Interviewer: The target is antibiotic biosynthesis monooxygenase from Actinomycetes: MTVIYRVDKFVVPEQARDQFWTNVRWTHSVLRSQPGFLDDVLLEKQSGPGRFNIVTIVRWSSTDDLTAAGTAVEKAHHAAAFQPAEFFRSAGIEADLGNYIAAQP

The starting nanobody, numbered sequentially along its chain, is: QVQLQESGGGLVQAGGSLRLSCAASGTTFSIDDAGWYRQAPGKEREFVATILDDDVTPYADSVKGRFTISRDNAKNTVYLQMNSLKPEDTAVYYCAVYIKALDRRTYWGQGTQVTVSS

The two are predicted to dock like this:
């Protein structure tokens, strides 16, 4: 099976960091409960000139499992009246989202 | 081997209260995050409440003000206090716990039935 890497990159302003991490930890608690979840890694930039200061990575056993997990997160967010796009906009958070596979150069 | 045992469910009249418990056994490691989900007949399982390792507690809007999630880390136990119960709260309730130190996986209980009569 081809492992799928969901890689989310963020620019998170300092004043939004605590609330951002709270929402990420909650979202990842839902992801960890889903079929096909392999592991997750939550990263803060230690150094370097790149503009993203937070990166989250989740590995999935299949694209179908990733898609189903996304639906489960959307349901949990909706049930709690949490709107991630609105939160990002109001907090000044930028996001770059993508699904990747291991390269074989 | 980690095992979760839910208890505290049952039949209750509308307006009543129940307290669900979810005790983790088979490990000495502390619970990091925990949550409750429920599944009514013919419906998909839905999020009810989470307690994070810093005790932040997101709730589904349908239960805010009526349900309280809590935990006792000394007993490795998670609770859901359910007040002002409604017939639409009828479901099987499942607990889920995440133990980072063990194997970074979420464990699920077998579920406990809650039935709220009108």
């Amino acid at each position: 099976m081809t492992v799928i890497y969901r890689v989310d990159k963020f620019v998170v302003p300092e004043q939004a960091r605590d609330q951002f991490w709270t929402n990420v930890r909650w979202t990842h608690s839902v992801l960890r409960s889903q079929p096909g979840f392999l592991d997750d890694v939550l990263l803060e930039k230690q150094s370097g000139p790149g503009r993203f200061n937070i990166v989250t990575i989740v590995r999935w056993s299949s694209t179908d499992d990733l898609t189903a997990a996304g639906t489960a997160v959307e349901k949990a967010h909706h049930a709690a009246a949490f709107q991630p796009a609105e939160f990002f906009r109001s907090a000044g958070i930028e996001a770059d989202l993508g699904n990747y596979i291991a390269a074989q150069p | 081997q980690v095992q979760l045992q839910e208890s505290g469910g049952g039949l209750v009249q509308a307006g009543g209260s129940l307290r669900l418990s979810c005790a983790a056994s088979g490990t000495t490691f502390s619970i990091d995050d925990a949550g409750w989900y429920r599944q009514a007949p013919g419906k998909e399982r839905e999020f009810v409440a989470t307690i994070l390792d810093d005790d932040v507690t997101p709730y589904a809007d349908s239960v805010k003000g009526r349900f309280t999630i809590s935990r006792d880390n000394a007993k490795n136990t998670v609770y859901l206090q359910m007040n002002s119960l409604k017939p639409e709260d009828t479901a099987v309730y499942y607990c889920a716990v995440y133990i980072k130190a063990l194997d970074r996986r979420t464990y699920w209980g077998q579920g406990t039935q809650v039935t709220v009569s009108s």

Designer: All the structures and outcomes here are model predictions, untested by experiment.

Interviewer: The first mutant is Leu52Tyr/Arg104Met. The binder's Leu52, in CDR2, rests against target Arg25 and Trp26, while Arg104, in CDR3, grazes target Phe37 and Asp40. What happens?

Designer: The model rates it far less likely to bind and finds no reliable pose. Tyrosine may be too bulky for leucine's place against the target helix, though either edit could be responsible.

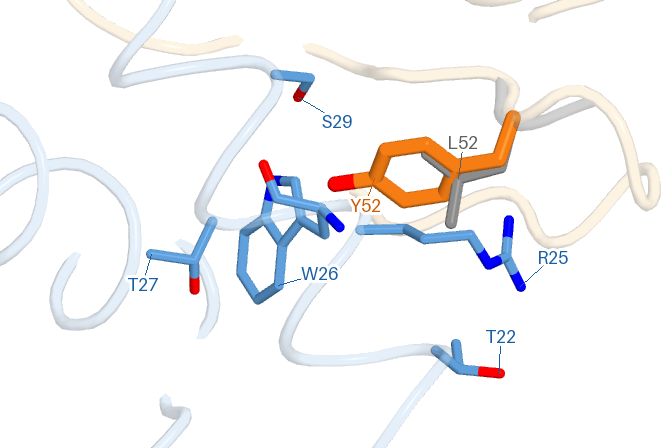
Leu52Tyr is overlaid on the earlier pose, with the old side chain gray, the new one orange, and target residues including Arg25 and Trp26 blue. Throughout, dashed lines are the polar contacts of just the one model drawn; a bond that most other predictions lack is treated as absent in the text.

Interviewer: What about Thr106Ser? This CDR3 threonine sits against the target's Arg32 and Ser33.

Designer: That mutant is far more likely to bind, by the model, and becomes the parent sequence. Ser106 keeps both contacts and adds a backbone-to-backbone hydrogen bond with Arg32. Elsewhere, binder Arg104 now meets target Asp39, and binder Trp108 hydrogen-bonds to the backbone of Ser33. Removing threonine's methyl group probably lets the loop settle more snugly against the helix.

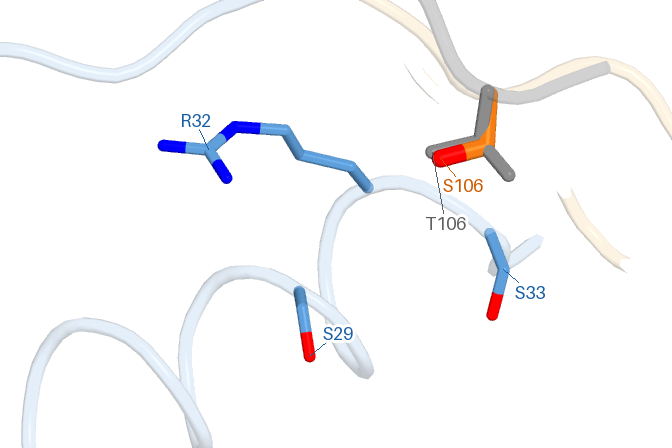
Thr106Ser is shown with target Ser29, Arg32 and Ser33.

Interviewer: Arg105Pro/Ser106Gly replaces that serine and its neighbour, which leans on target Phe37. How does it compare?

Designer: It is about as likely to bind in the model, so the parent sequence stays. Gly106 keeps the backbone hydrogen bond but loses the packing, and Pro105 only brushes Arg32 and Phe37. Binder Asp33 gains contact with target Ser29, while target Asp39 loses Arg104 and has the binder's like-charged Asp103 nearby. Gains and losses may cancel.

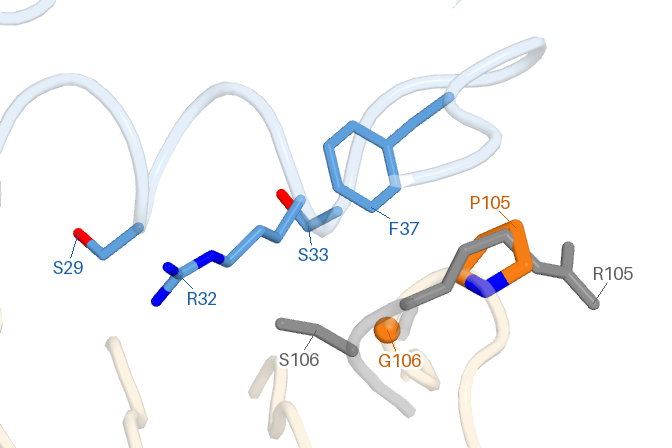
Arg105Pro/Ser106Gly is shown with target Ser29, Arg32, Ser33 and Phe37.

Interviewer: And Leu52Arg/Ser106Ala, changing the leucine on target Arg25 and Trp26 and the serine on target Arg32 and Ser33?

Designer: Binding is predicted to be much less likely, and no dependable pose emerges. Since even glycine can be tolerated at 106, I suspect the new arginine, which would bring a positive charge beside Arg25.

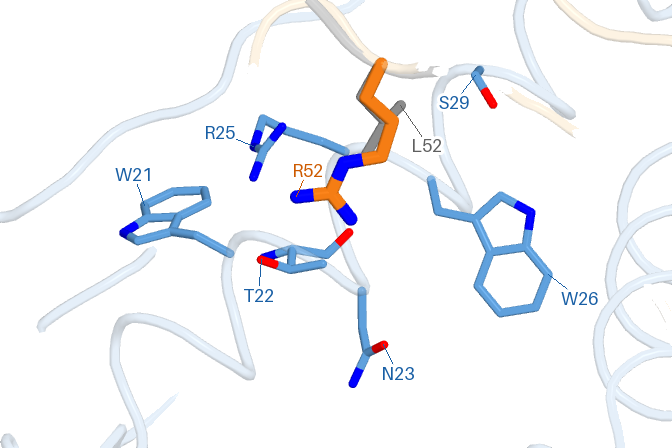
Leu52Arg is overlaid on the earlier pose near target Thr22, Arg25 and Trp26.

Interviewer: Leu52Val/Arg104Tyr shortens the same leucine and replaces the arginine lying against target Asp39. What does the model say?

Designer: It judges this mutant far less likely to bind. The nanobody adopts a different pose, with Val52 just skimming target Arg25 and Ser29, and Tyr104 making packing contact and a backbone hydrogen bond with target Leu42. Valine may be too short to reach Trp26, or tyrosine may favor the other arrangement.

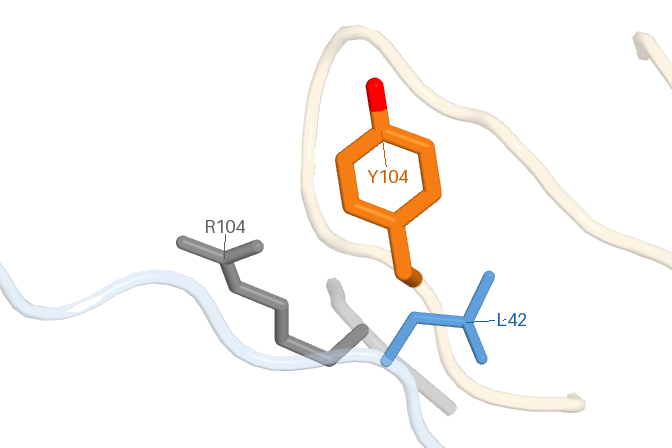
Arg104Tyr is shown with target Leu42, the old binder overlaid on the new pose.

Interviewer: Next is Tyr98Lys/Ser106Pro. Both original CDR3 residues touch target Arg32, the serine also through its backbone hydrogen bond.

Designer: This pair is much less likely to bind, according to the model, which cannot place it with confidence. Either edit could hurt: lysine brings like charge toward Arg32, while proline restricts the backbone and has no amide hydrogen to donate.

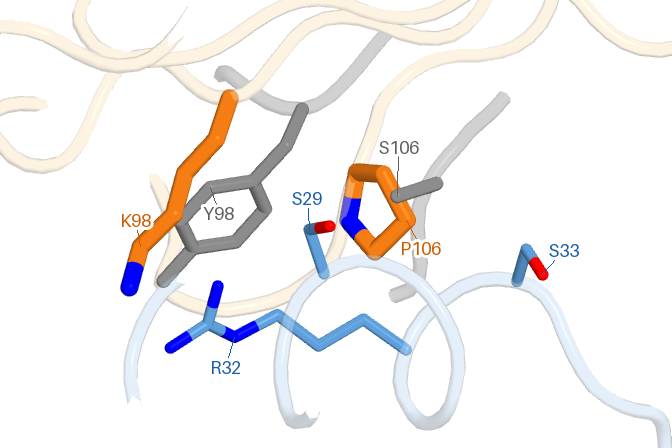
Tyr98Lys/Ser106Pro is shown with target Ser29, Arg32 and Ser33.

Interviewer: In CDR2, Val56 lightly touches target Thr22, and Pro58 lies against target Trp26. How does Val56Ala/Pro58Lys fare?

Designer: The model finds it more likely to bind, and both edits enter the parent sequence. Ala56 still only grazes Thr22, whereas Lys58 keeps the Trp26 contact and adds a hydrogen bond to target Asn23. Lysine can lay its hydrocarbon stem along a ring while its tip reaches a polar partner. That plausibly helps, although the two edits are not separated.

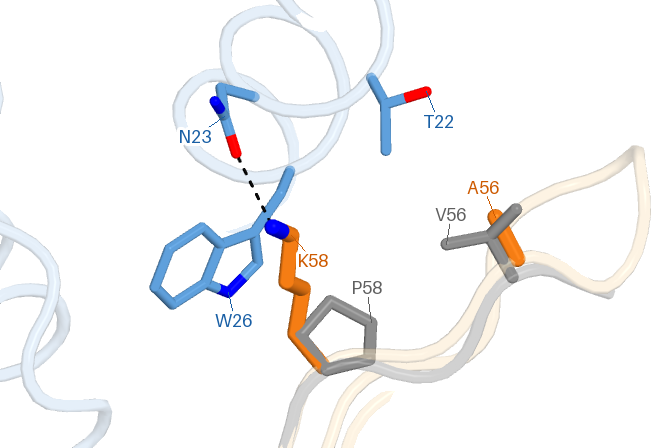
Val56Ala/Pro58Lys is shown with target Thr22, Asn23 and Trp26.

Interviewer: What about Ser106Phe alone? In this parent sequence, the serine bonds to the backbone of target Arg32 and rests on Ser33.

Designer: By the model, binding becomes far less likely. Phe106 touches both residues, but the hydrogen bond disappears, along with the contacts of binder Arg104 and Arg105 with target Asp39 and Phe37. The large ring seems to prop the loop away from the surface.

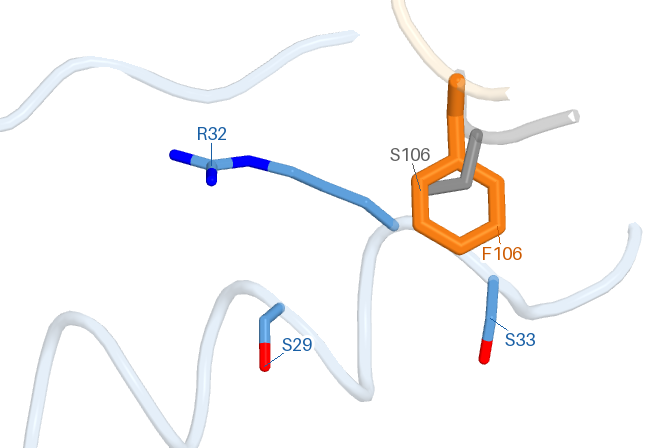
Ser106Phe is shown with target Ser29, Arg32 and Ser33.

Interviewer: Take Tyr98Trp/Arg104Ile. Tyr98 lies against target Arg32, and Arg104 meets target Asp39 while sitting near the target's like-charged Arg59.

Designer: The mutant is predicted to be far less likely to bind, with no trustworthy pose. Any relief of repulsion from Arg59 appears outweighed, perhaps because tryptophan crowds Arg32 or because isoleucine is a poor partner for Asp39.

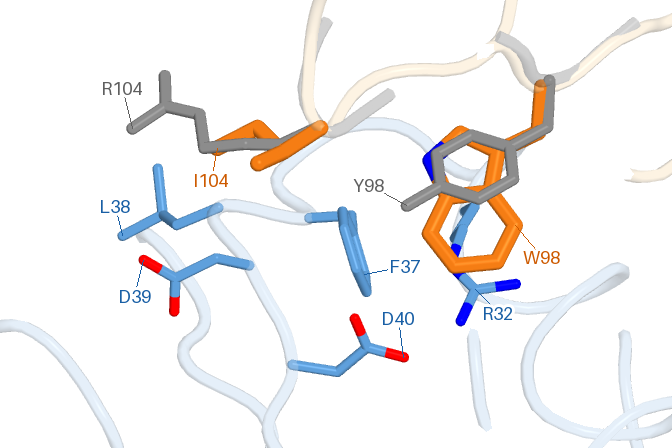
Tyr98Trp/Arg104Ile is overlaid on the earlier pose near target Arg32, Phe37 and Asp39.

Interviewer: Asp54Gln/Ser106Thr changes a CDR2 aspartate salt-bridged to target Arg25 and the serine bonded to target Arg32. What follows?

Designer: A much lower likelihood of binding, in the model. Gln54 hardly reaches Arg25, and Thr106 makes only glancing contacts, without the backbone hydrogen bond. Binder Arg104 and Arg105 lose their packing too. Neutral glutamine cannot replace a charge pair, and threonine probably compounds the loss by unsettling CDR3.

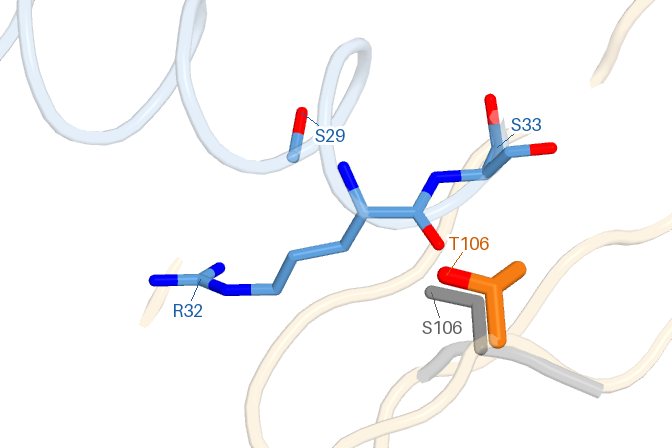
Ser106Thr is shown with target Ser29, Arg32 and Ser33.

Interviewer: And Lys58Asn/Tyr98Trp? The lysine engages target Asn23 and Trp26, and the tyrosine target Arg32.

Designer: The model makes it far less likely to bind and leaves its placement uncertain. Asparagine lacks lysine's reach. Both mutants carrying Trp98 fare badly, which casts suspicion on the larger ring without isolating it.

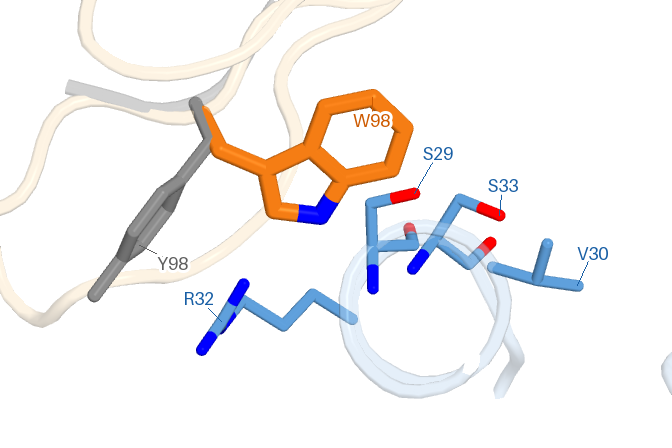
Tyr98Trp is overlaid on the earlier pose near target Ser29, Val30, Arg32 and Ser33.

Interviewer: How about Asp53Trp/Arg104Tyr? Asp53, in CDR2, forms another salt bridge with target Arg25, and Arg104 contacts target Asp39.

Designer: Predicted binding is much less likely, and there is no convincing pose to inspect. Each edit puts a bulky aromatic where a charged side chain faces an opposite charge, so lost electrostatic pairing is a reasonable explanation.

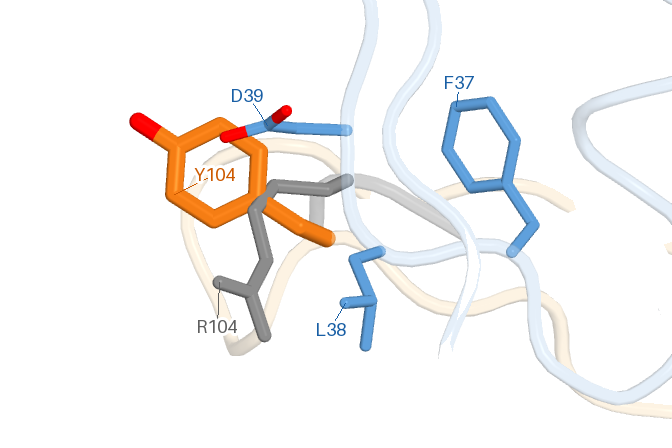
Arg104Tyr is shown with target Phe37, Leu38 and Asp39.

Interviewer: Tyr59Leu changes a CDR2 residue in light contact with target Ala80. Does it matter?

Designer: The modelled likelihood of binding is essentially unchanged, and the edit is not kept. Leu59 brushes Ala80 just as tyrosine does, suggesting that the ring contributes little here.

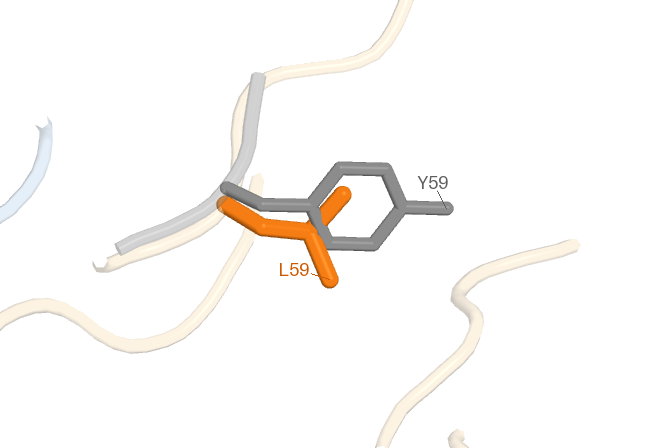
Tyr59Leu is shown with no target residue near enough to draw.

Interviewer: Then Ala101Arg/Leu102Val, in CDR3, where neither original residue has a steady contact with the target?

Designer: This mutant is more likely to bind, by the model, and becomes the parent sequence. Neither new residue touches the target consistently, so their contacts do not explain the gain.

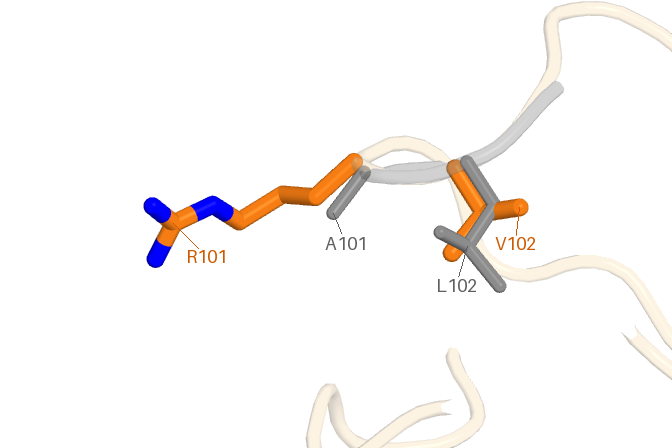
Ala101Arg/Leu102Val is shown with no target residue near enough to draw.

Interviewer: What does Ala56Ser/Tyr98Gln do? Ala56 skims target Thr22, and Tyr98 rests against target Arg32.

Designer: It leaves the nanobody far less likely to bind in the prediction. Ser56 has no stable contact. Gln98 still meets Arg32, but binder Ser106 loses its packing there, and Arg104 loses target Asp39. Tyrosine's flat ring may support Arg32 and the surrounding loop better than a flexible amide, though Ser56 could contribute.

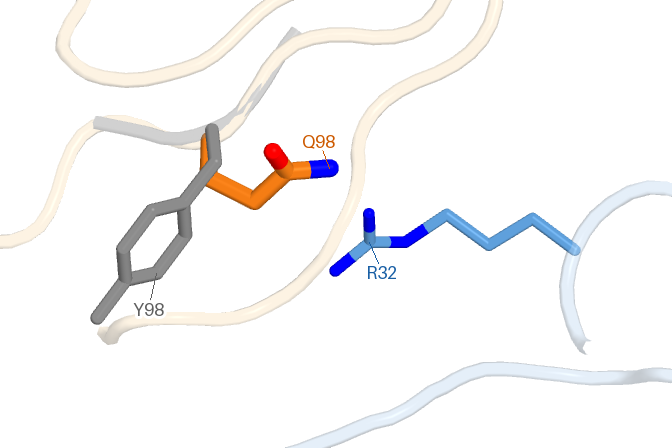
Tyr98Gln is shown with target Arg32, the old binder overlaid on the new pose.

Interviewer: Consider Leu52Glu/Arg105Ser. Leu52 covers target Arg25 and Trp26, while Arg105 lies on target Phe37 and hydrogen-bonds to its backbone.

Designer: The model considers binding much less likely and settles on no clear pose. Glutamate might seem a match for Arg25, but it would replace a hydrophobic contact and add charge beside binder Asp53 and Asp54. Serine at 105 may also be too short to reach Phe37.

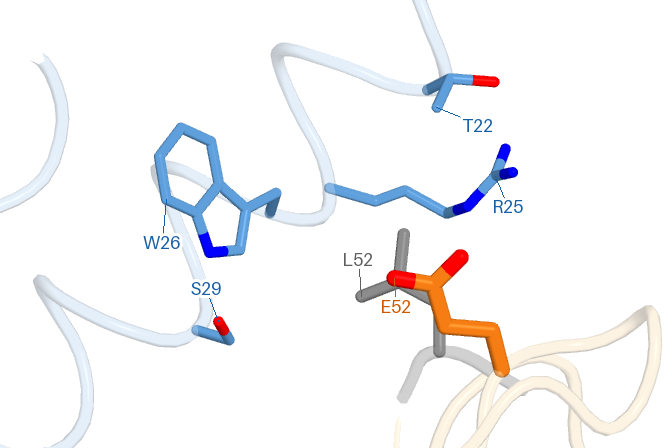
Leu52Glu is shown with target Thr22, Arg25, Trp26 and Ser29.

Interviewer: And Ser106Thr by itself, where serine touches target Arg32 and Ser33 and makes the backbone hydrogen bond?

Designer: That is less likely to bind, by the model. Thr106 retains the hydrogen bond and the Ser33 contact but loses the packing against Arg32. Serine's advantage therefore seems to go beyond that bond, probably to the easier fit of an unbranched side chain.

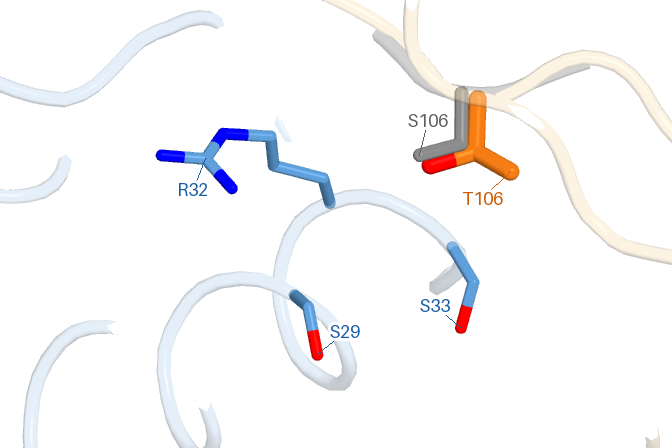
Ser106Thr is shown beside target Ser29, Arg32 and Ser33.

Interviewer: Asp53Glu/Ser106Phe changes that same serine and the aspartate paired with target Arg25. How does it do?

Designer: It comes out far less likely to bind in the model. Glu53 keeps the charge yet has no steady contact. Phe106 lies against target Ser29, Arg32 and Ser33 without the backbone bond, while binder Arg105 loses its Phe37 packing and Trp108 its hydrogen bond to Ser33. Phenylalanine is already damaging alone, so glutamate's share is unclear.

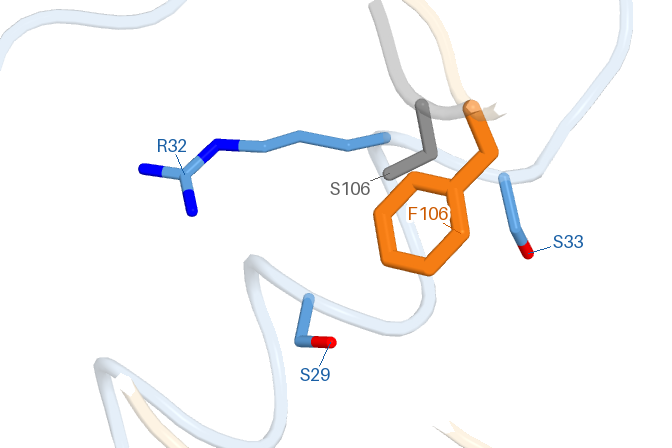
Ser106Phe is shown beside target Ser29, Arg32 and Ser33.

Interviewer: What about Leu52Phe/Ser106Trp, at the leucine on target Arg25 and Trp26 and the serine on target Arg32 and Ser33?

Designer: Binding is far less likely, the model predicts, and the pose is unresolved. Both edits add bulk against the same helix. Given the effect of phenylalanine at 106, tryptophan there could be enough to explain the result.

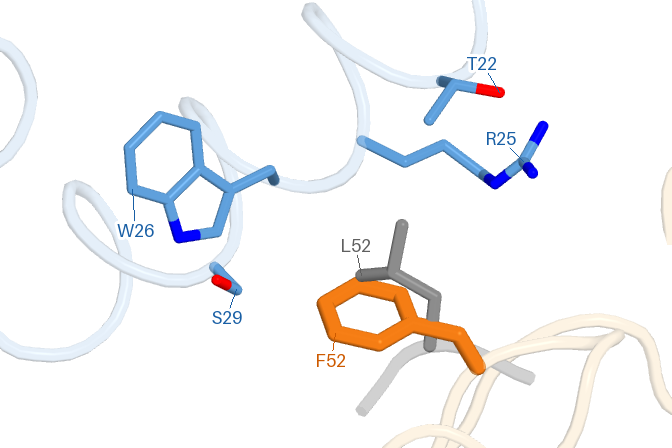
Leu52Phe is shown with target Thr22, Arg25, Trp26 and Ser29.

Interviewer: Which design is best overall?

Designer: The one carrying Val56Ala/Pro58Lys/Ala101Arg/Leu102Val/Thr106Ser. By the model, it is far more likely to bind than the starting nanobody, and its interface is confidently predicted. Its sequence is: QVQLQESGGGLVQAGGSLRLSCAASGTTFSIDDAGWYRQAPGKEREFVATILDDDATKYADSVKGRFTISRDNAKNTVYLQMNSLKPEDTAVYYCAVYIKRVDRRSYWGQGTQVTVSS

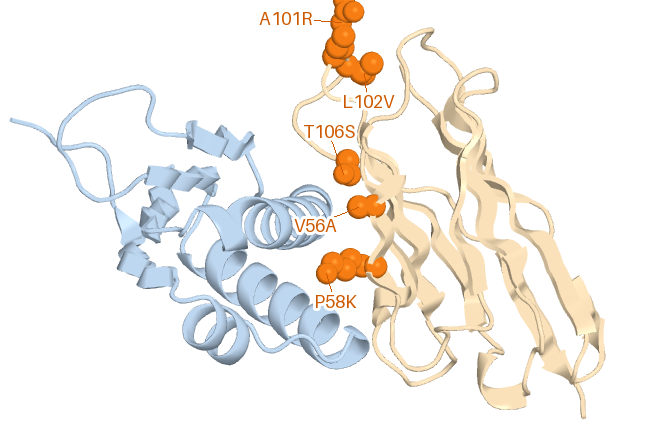
The final complex shows the target in pale blue and the binder in pale orange, with side chains that differ from the start as orange spheres.

Interviewer: So what does this target want from a binder?

Designer: The predictions favor a close fit along the target helix that carries Arg25, Trp26 and Arg32. Binder Phe47, Thr50, Leu52 and Lys58 gather around Trp26, with the lysine also reaching target Asn23. Short acidic side chains meet the arginines: Asp53 and Asp54 pair with Arg25, and Asp33 with Arg32, which also rests against binder Tyr98.

At binder position 106, where the evidence is cleanest, they favor a small, unbranched residue such as serine, with its backbone bonded to Arg32. Nearby, binder Arg104 forms a salt bridge with target Asp39, Arg105 engages target Phe37, and Trp108 meets target Ser33. On a second helix, target Lys75 pairs with framework Glu44, and target Ala79 contacts framework Ala60 and Asp61, though no mutant probes these.

The predictions argue against bulk or branching at 106. More tentatively, because those edits come in pairs, they favor keeping a medium-sized hydrophobic leucine at 52, tyrosine at 98 and arginine at 104, and avoiding any loss of the aspartates facing Arg25.